Editing a nanobody against a Roseovarius DUF4177 protein

The surface covered by the nanobody combined a short stretch of strand, a loop rich in proline and arginine, and one face of a helix bearing both charged and hydrophobic side chains. It belonged to a DUF4177 domain-containing protein from Roseovarius. All structures and binding effects were computed, and none was measured.

Target sequence: MPLYEYKVLPAPTRGRKAPGVKTPEARFALGVEDLLNDMGRAGWEYLRTDILPSEERQGLTSTHTVYRSVAVFRREVVIPGTTQTTATDTAPDTAPLTPRSPDVIETD

Starting nanobody: EVQLVESGGGLVQPGGSLRLSCAASGRTDSIKDMAWFRQAPGQEREFVAGILLLAGITLYADSVRGRFTNSRDNSKNTLYLQMNSLRAEDTAVYYCAATSEYYGWIPRLPSDYNYWGQGTLVTVSS

Predicted starting complex, target first:
């Protein structure tokens, strides 16, 4: 069974300017497309966009619900010793640790 | 409020390598994206490589993909550009740029960035 890691980002709220892209709807579509392709080049598969409730502080003693739009991505975790080649030189900032063993059960 | 200082430029032969550094100081916790741009004489500034810090992903211009590697140390105060297999057309002043705006994609235009270093010259010639 494959293992997945997930990355969740705030969804774009602005359009991207580019030559020949003049309308707000086209600029917004370009921005979203750029997010998807930027993540895809780094090996992240787009899954979905969600709107999730977030209880956030308002003032000293109260909270309120804010609805946040997010984009959800996943990437398969490759277990060392498989036939897949996953070495990339893109800048991974959160590495799967160098494995001591491919099937080590986390015990922390 | 954010200051950027590039270093590591110099003269190198075709096929050689250089490593550029961009040290950030000030309110570095506000930075959302960082990038390298370059400008050859008589040309507009050209996107080279950018990083979306929140996602830890990098975008490269097609002209440098496979030859340049963008990286950042664990302190997140310094951005590096490892430049390999250098060519004469890579000759330019290289600029580090940063923005505190969150776009959701890696910004590619000079106008998308509001903090700039003074640049470091890279010359590739035999």
């Amino acid at each position: 069974m494959p293992l997945y890691e997930y990355k969740v980002l705030p969804a774009p709220t602005r359009g991207r300017k580019a030559p020949g892209v003049k309308t707000p709807e086209a600029r917004f579509a370009l921005g979203v497309e750029d997010l998807l392709n930027d993540m895809g080049r780094a090996g992240w598969e787009y899954l979905r966009t969600d709107i999730l409730p977030s209880e956030e502080r308002q003032g000293l003693t109260s909270t309120h619900t804010v609805y946040r739009s997010v984009a959800v991505f996943r990437r398969e975790v490759v277990i060392p010793g498989t036939t897949q080649t996953t070495a990339t030189d893109t800048a991974p900032d959160t590495a799967p640790l160098t494995p001591r063993s491919p099937d080590v059960i986390e015990t922390d | 409020e954010v200051q950027l200082v590039e270093s590591g430029g110099g003269l190198v032969q075709p096929g050689g390598s250089l490593r550029l550094s961009c040290a950030a100081s000030g309110r570095t916790d506000s930075i959302k994206d960082m990038a390298w741009f370059r400008q050859a004489p008589g040309q507009e500034r050209e996107f080279v490589a950018g990083i979306l810090l929140l996602a830890g992903i990098t975008l490269y211009a097609d002209s440098v993909r496979g030859r340049f590697t963008n990286s950042r140390d664990n302190s997140k105060n310094t951005l590096y550009l490892q430049m390999n297999s250098l060519r004469a057309e890579d000759t330019a002043v290289y600029y580090c740029a940063a923005t505190s705006e969150y776009y959701g994609w890696i910004p590619r235009l000079p106008s998308d960035y509001n903090y700039w270093g003074q640049g470091t010259l890279v010359t590739v010639s035999s």

Numbering runs sequentially along each chain, with no antibody scheme. Edits always refer to the binder, and target residues are identified as such.

At the start, CDR2 residues L54 and A55 lay against the target strand around L9, while I57 and L59 met the helix. In CDR3, E101 formed a salt bridge with target R14, W105 spanned loop and helix, and R108 paired with target D34 and D38.

Step 1 combined A55Y, L59W, W105D and I106N, and was predicted to destabilize the complex severely. No reliable pose emerged. A55 had sat close against target L9 and M39, perhaps leaving little room for tyrosine, and an aspartate at 105 would lie near the acidic target D34. The edits could not be judged separately, and all were dropped.

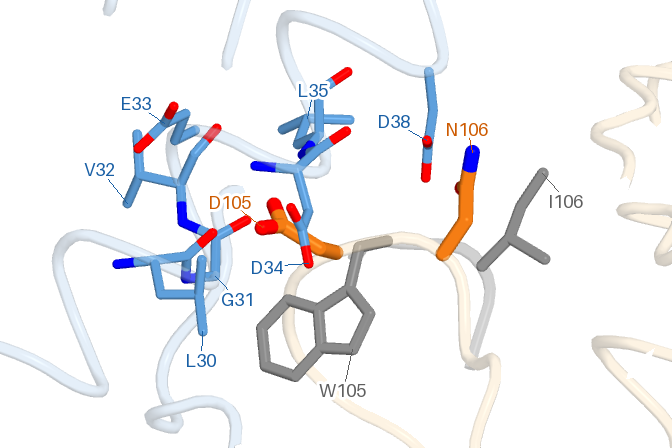
W105D and I106N laid onto the earlier pose near target G31, D34 and D38, with old side chains gray, new ones orange and target residues blue. Here and below, any dashes link polar atoms that lie close in one sampled model; only those that persist from model to model count as bonds in the text.

Step 2 made L52Y and I57V in CDR2, and predicted affinity was higher. L52 had only grazed target L9, whereas tyrosine rested against it. The smaller valine kept isoleucine's contacts with target D38, M39 and A42. Fuller cover of a hydrophobic side chain may have helped, although the pose also shifted and neither edit was tested alone. This became the best design so far.

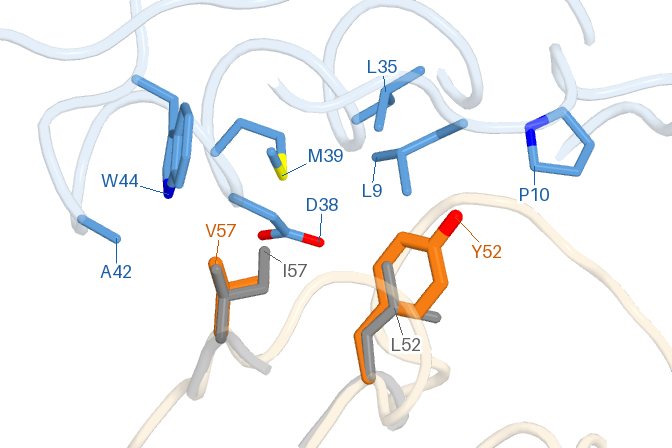
L52Y and I57V with target L9, P10, L35, D38, M39 and A42.

Step 3, L59Y with E101L, left predicted binding about the same. Y59 reached target D38 as well as R41, while L101 gave up the salt bridge and hardly met target R14. In the shifted pose, binder Y102 and W105 gained hydrogen bonds to target R14, but V57, W105 and I106 lost contacts along the helix. Gains and losses may have cancelled, and the pair was not kept.

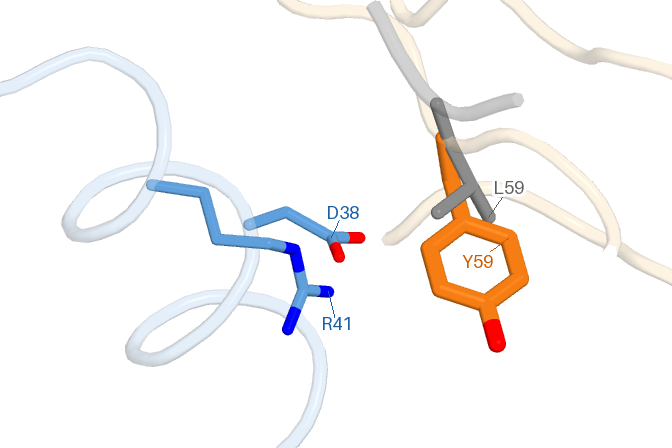
L59Y beside target D38 and R41.

Step 4 introduced Y52L, L59F, G104R and R108Q. The variant was predicted to bind far worse and could not be placed reliably. Glutamine lacks the charge with which R108 had engaged target D34 and D38, and G104R put a long side chain where glycine had skimmed target P12 and L35. Either could have contributed, and the step 2 design stayed.

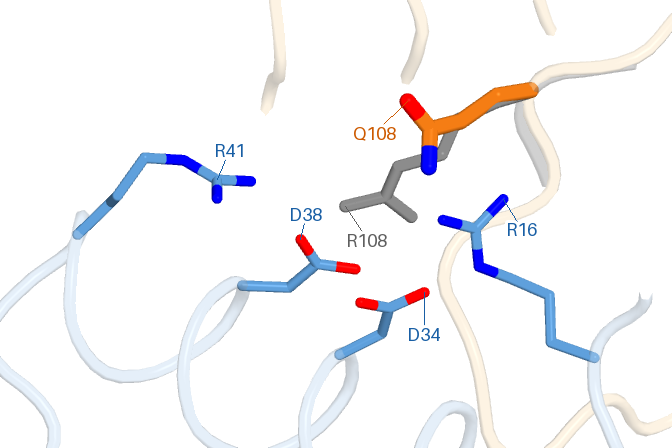
R108Q laid onto the earlier pose among target R16, D34, D38 and R41.

With E101L and W105N in step 5, predicted affinity was much lower. L101 held no lasting contact, so the salt bridge to target R14 went unreplaced. Tryptophan had covered target P12, R14, G15, R16, G31 and D34, but asparagine met only the helix, hydrogen bonding to the G31 backbone and touching L35. Both positions had let go of the target loop, a plausible reason for the loss. The pair was discarded.

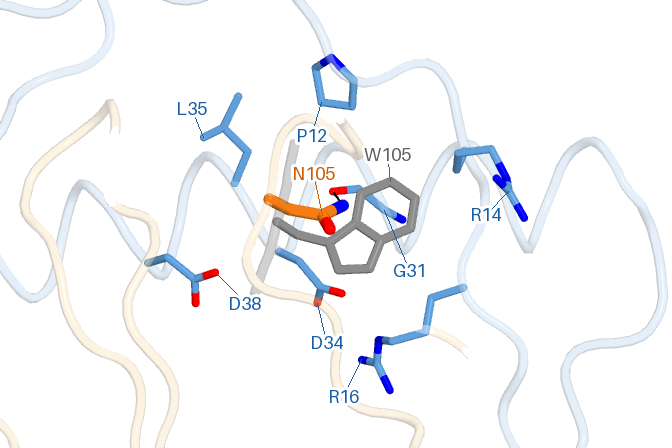
W105N with target P12, R14, R16, G31 and L35.

Step 6 tried T58Y, E101W, W105T and R108K, which together were predicted to impair binding greatly. The placement was too uncertain to read new contacts. The edits removed the acid facing target R14 and the broad ring at 105, and lysine, though still positive, may not reproduce arginine's reach across two aspartates. None was retained.

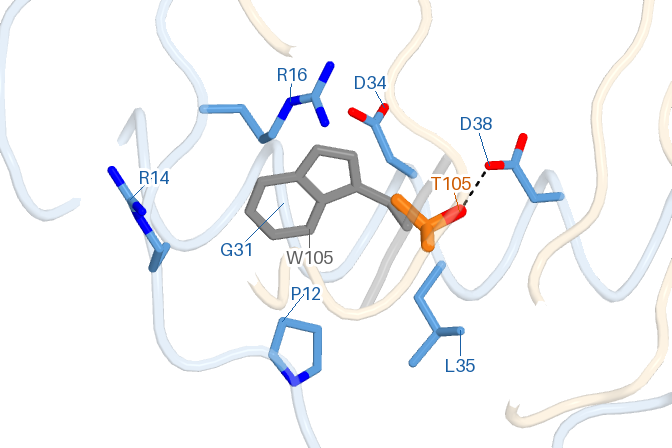
W105T near target R14, R16, G31 and D34.

Step 7 brought L59D, E101Y, Y102W and Y103N. Predicted binding was far weaker, with no dependable pose. Binder Y102 had rested on target P10 and hydrogen bonded to its backbone, while Y103 had lain against target R14. Changing these alongside E101 probably disturbed the hold on the loop, and the set was rejected.

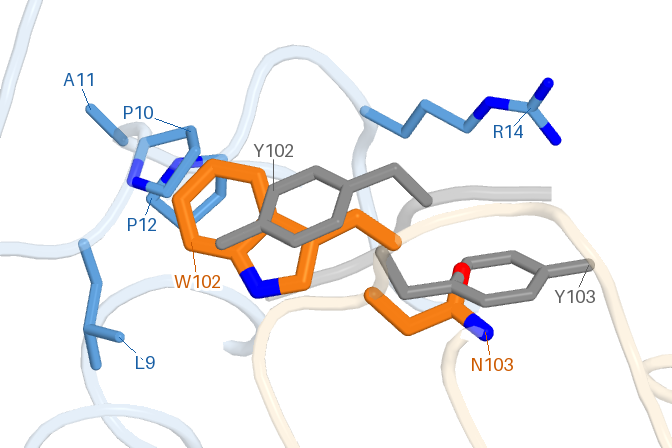
Y102W and Y103N laid onto the earlier pose by target P10, P12 and R14.

Step 8 combined Y52D, E101D, Y103F and W105F, and predicted affinity was essentially unchanged. D52 lost touch with target L9, but the CDR3 edits were conservative. D101 kept the salt bridge to target R14, F103 still lay against that arginine, and F105 covered target G15, R16, G31 and D34. The backbone of binder T58 gained a hydrogen bond to target R41. Tyrosine at 52 thus appeared dispensable in this setting, but the step 2 design remained the best so far.

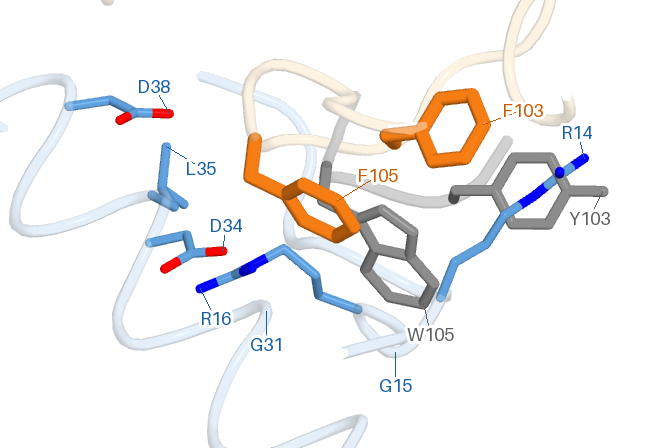
W105F and Y103F with target R14, G15, R16, G31 and D34.

The edits of step 9, L54G, E101S, Y102H and I106S, were predicted to destabilize the complex strongly. No trustworthy arrangement was found. L54 had covered target L9 and P10, Y102 had shared that proline, and I106 had met target D38. Smaller or more polar replacements likely thinned the interface in several places at once, and they were set aside.

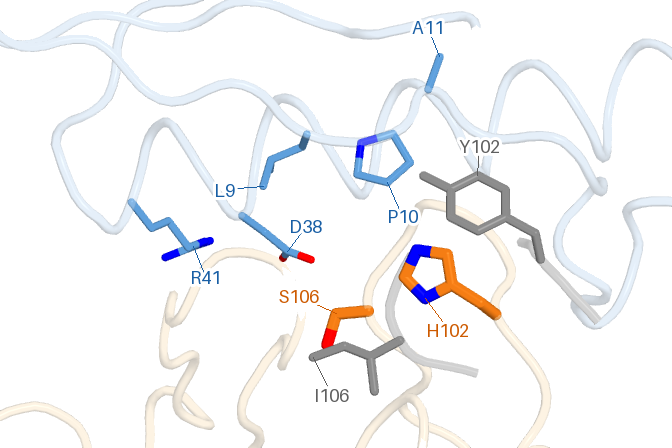
Y102H and I106S near target L9, P10, D38 and R41.

Step 10 made Y52K, L54A, Y102I and Y103H, and the variant was predicted to bind worse. K52 only brushed target L9. A54 no longer covered target L9 and P10, though its backbone bonded to target K7 as that of A55 let go. I102 still touched target P10 but had no hydroxyl to bond with, and H103 left target R14. Reduced cover of the strand was a plausible cost, as was the lost salt bridge from R108 to target D34. The edits were dropped.

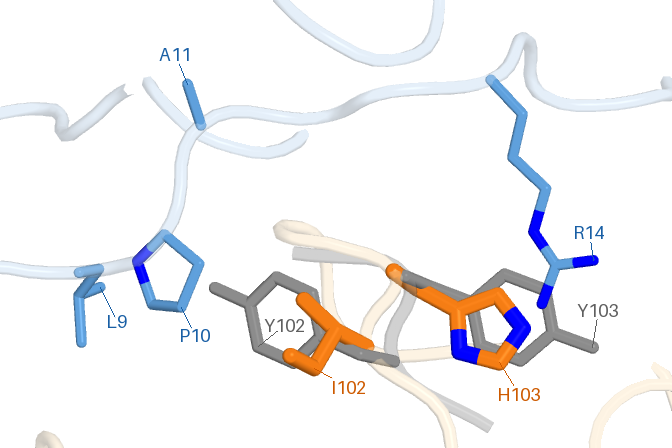
Y102I and Y103H with target L9, P10 and R14.

Step 11 paired V57A with W105Y, and predicted binding was weaker. Alanine kept contact with target D38 but no longer reached M39 or A42. Tyrosine bonded to the backbone of target G15 while losing P12 and R14. Since the similarly sized phenylalanine had been tolerated in step 8, lost hydrophobic contact at 57 was a reasonable suspect. Neither edit was kept.

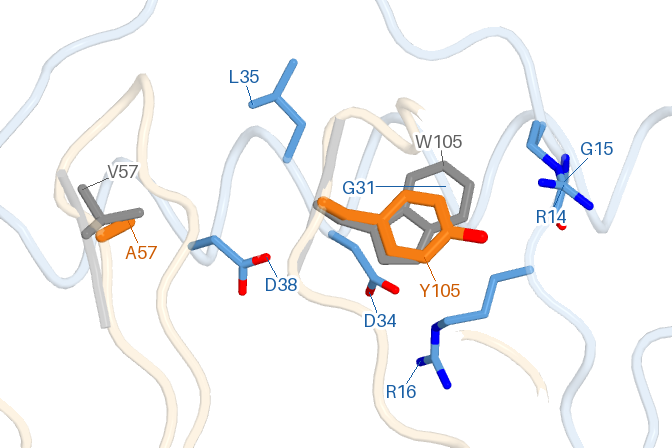
W105Y and V57A with target G15, R16, G31, D34 and D38.

Step 12, E101D with I106E, was predicted to impair binding heavily. D101 preserved the salt bridge to target R14, as in step 8. E106 kept its backbone hydrogen bond to target D38 but lost isoleucine's side-chain contact and brought a negative charge near that aspartate. I106E was therefore the likelier cause, though it was not isolated. Both were discarded.

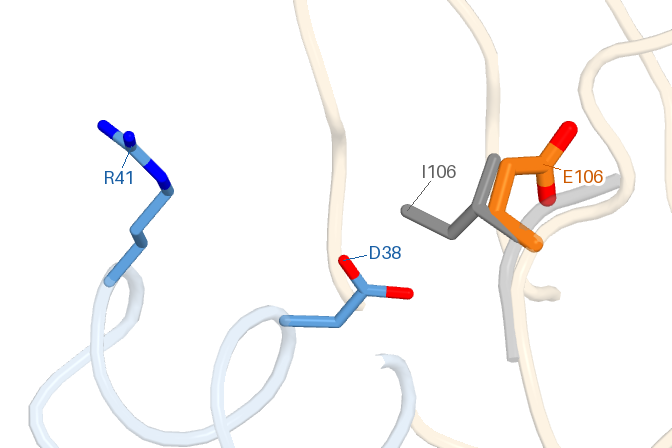
I106E beside target D38 and R41.

For T58Y and W105S in step 13, predicted affinity was lower. T58 had only skirted target R41, and tyrosine found no stable partner. Serine touched target D34 and L35 on the helix but, like asparagine in step 5, did not reach the loop. That gap may explain the result, and the step 2 design stood.

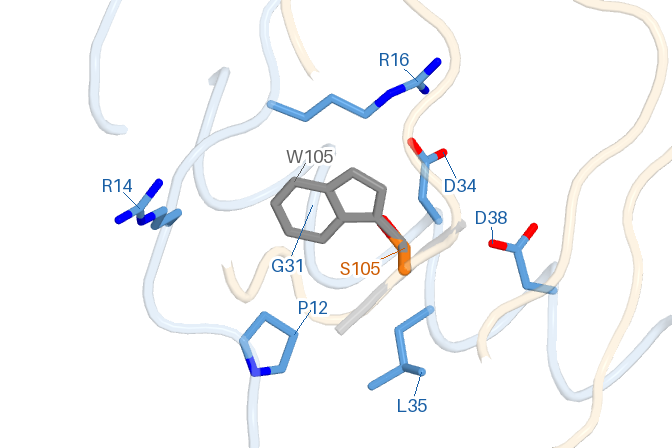
W105S with target R14, R16, D34 and L35.

Step 14 made D33N and L59Y, which were predicted to improve binding. Position 33, in CDR1, had no steady contact before or after. The side chain at 59 moved from target R41 to D38. As in step 3, binder Y52 reached target L35, and Y102 and W105 gained hydrogen bonds to target R14, while some helix contacts were lost. The recurrence suggested that Y59 encouraged this pose. Keeping E101, or an indirect effect of N33, might explain the different outcome. This became the best design so far.

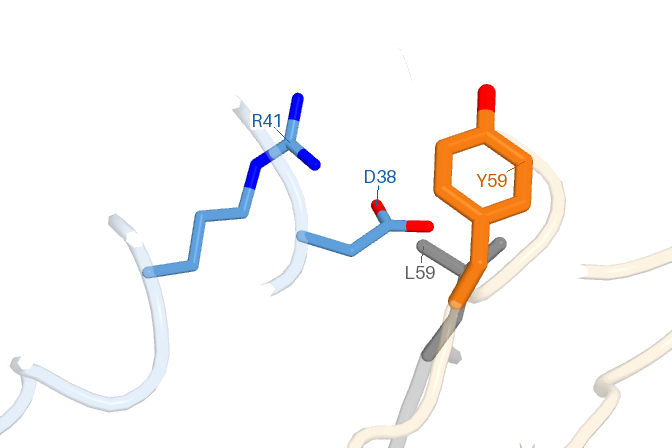
L59Y with target D38 and R41.

Step 15 applied T58R, Y59G, Y103R and R108Q. Predicted binding was much weaker, and the pose was unreliable. The edits removed the ring against target D38, placed a positive charge by target R14, and gave up the salt bridge to target D34. Any of these could have hurt, and the step 14 design was retained.

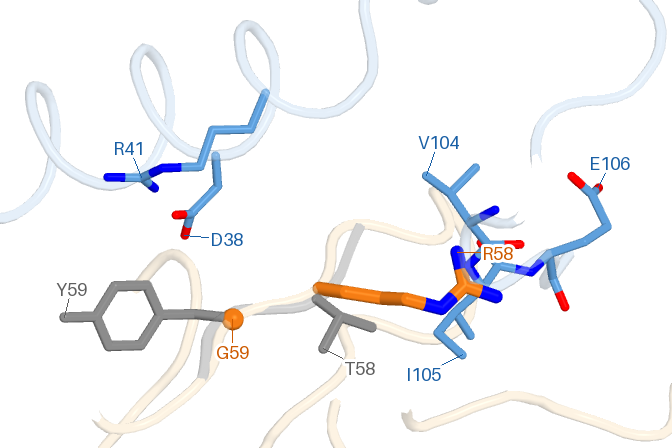
T58R and Y59G laid onto the earlier pose near target D38, R41 and I105.

Step 16 combined K32Q, G56D, E101L and W105N, and was predicted to stabilize the complex. Q32 made no lasting contact and D56 only grazed target K7, so contacts did not explain their part. L101 traded the salt bridge for nonpolar contact with target R14. N105 covered less than tryptophan but kept the hydrogen bond to that arginine's backbone. Binder Y102 gained contacts with target T13 and L109 reached target K17, while Y59 left target D38. The same CDR3 pair had lost the loop in step 5, so its effect seemed to depend on the surrounding edits. All four were kept.

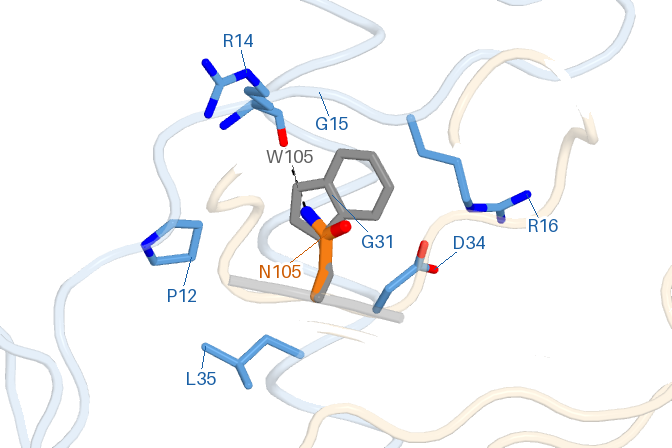
W105N with target P12, R14, G15, R16 and G31.

The step 16 design was the best overall, with a confidently modelled interface and far stronger predicted binding than the start. It carried K32Q, D33N, L52Y, G56D, I57V, L59Y, E101L and W105N.

Final nanobody: EVQLVESGGGLVQPGGSLRLSCAASGRTDSIQNMAWFRQAPGQEREFVAGIYLLADVTYYADSVRGRFTNSRDNSKNTLYLQMNSLRAEDTAVYYCAATSLYYGNIPRLPSDYNYWGQGTLVTVSS

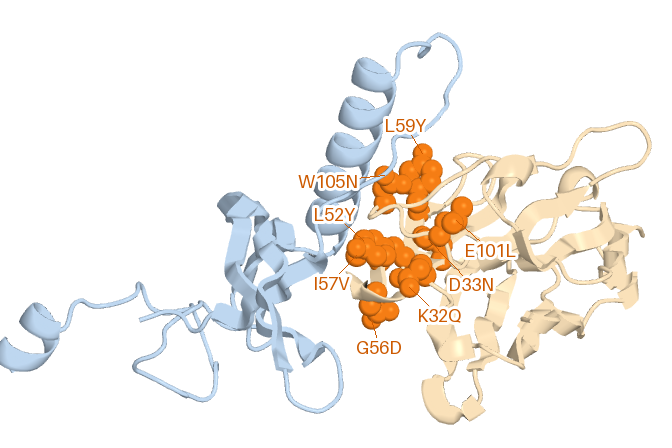
The final complex, with the target pale blue, the binder pale orange and side chains that differ from the start as orange spheres.

The predictions favored a CDR2 that covered target L9, P10, L35 and M39 with hydrophobic surface: tyrosine at 52, leucine at 54, a small residue at 55 and valine at 57, with tyrosine at 59 against the helix. In CDR3 they favored tyrosine at 102 on target P10, an aromatic ring at 103 on target R14, and arginine at 108 paired with target D34. Positions 101 and 105 depended on context. An acid and a large aromatic ring served well, but so did leucine and asparagine when they stayed against target R14 and hydrogen bonds held the loop.

The predictions disfavored shrinking 54, cutting 57 to alanine, putting polar or acidic residues at 106, replacing R108, and using a small residue at 105 that lost touch with the loop. Because edits always came in groups, these preferences remained inferences about each position.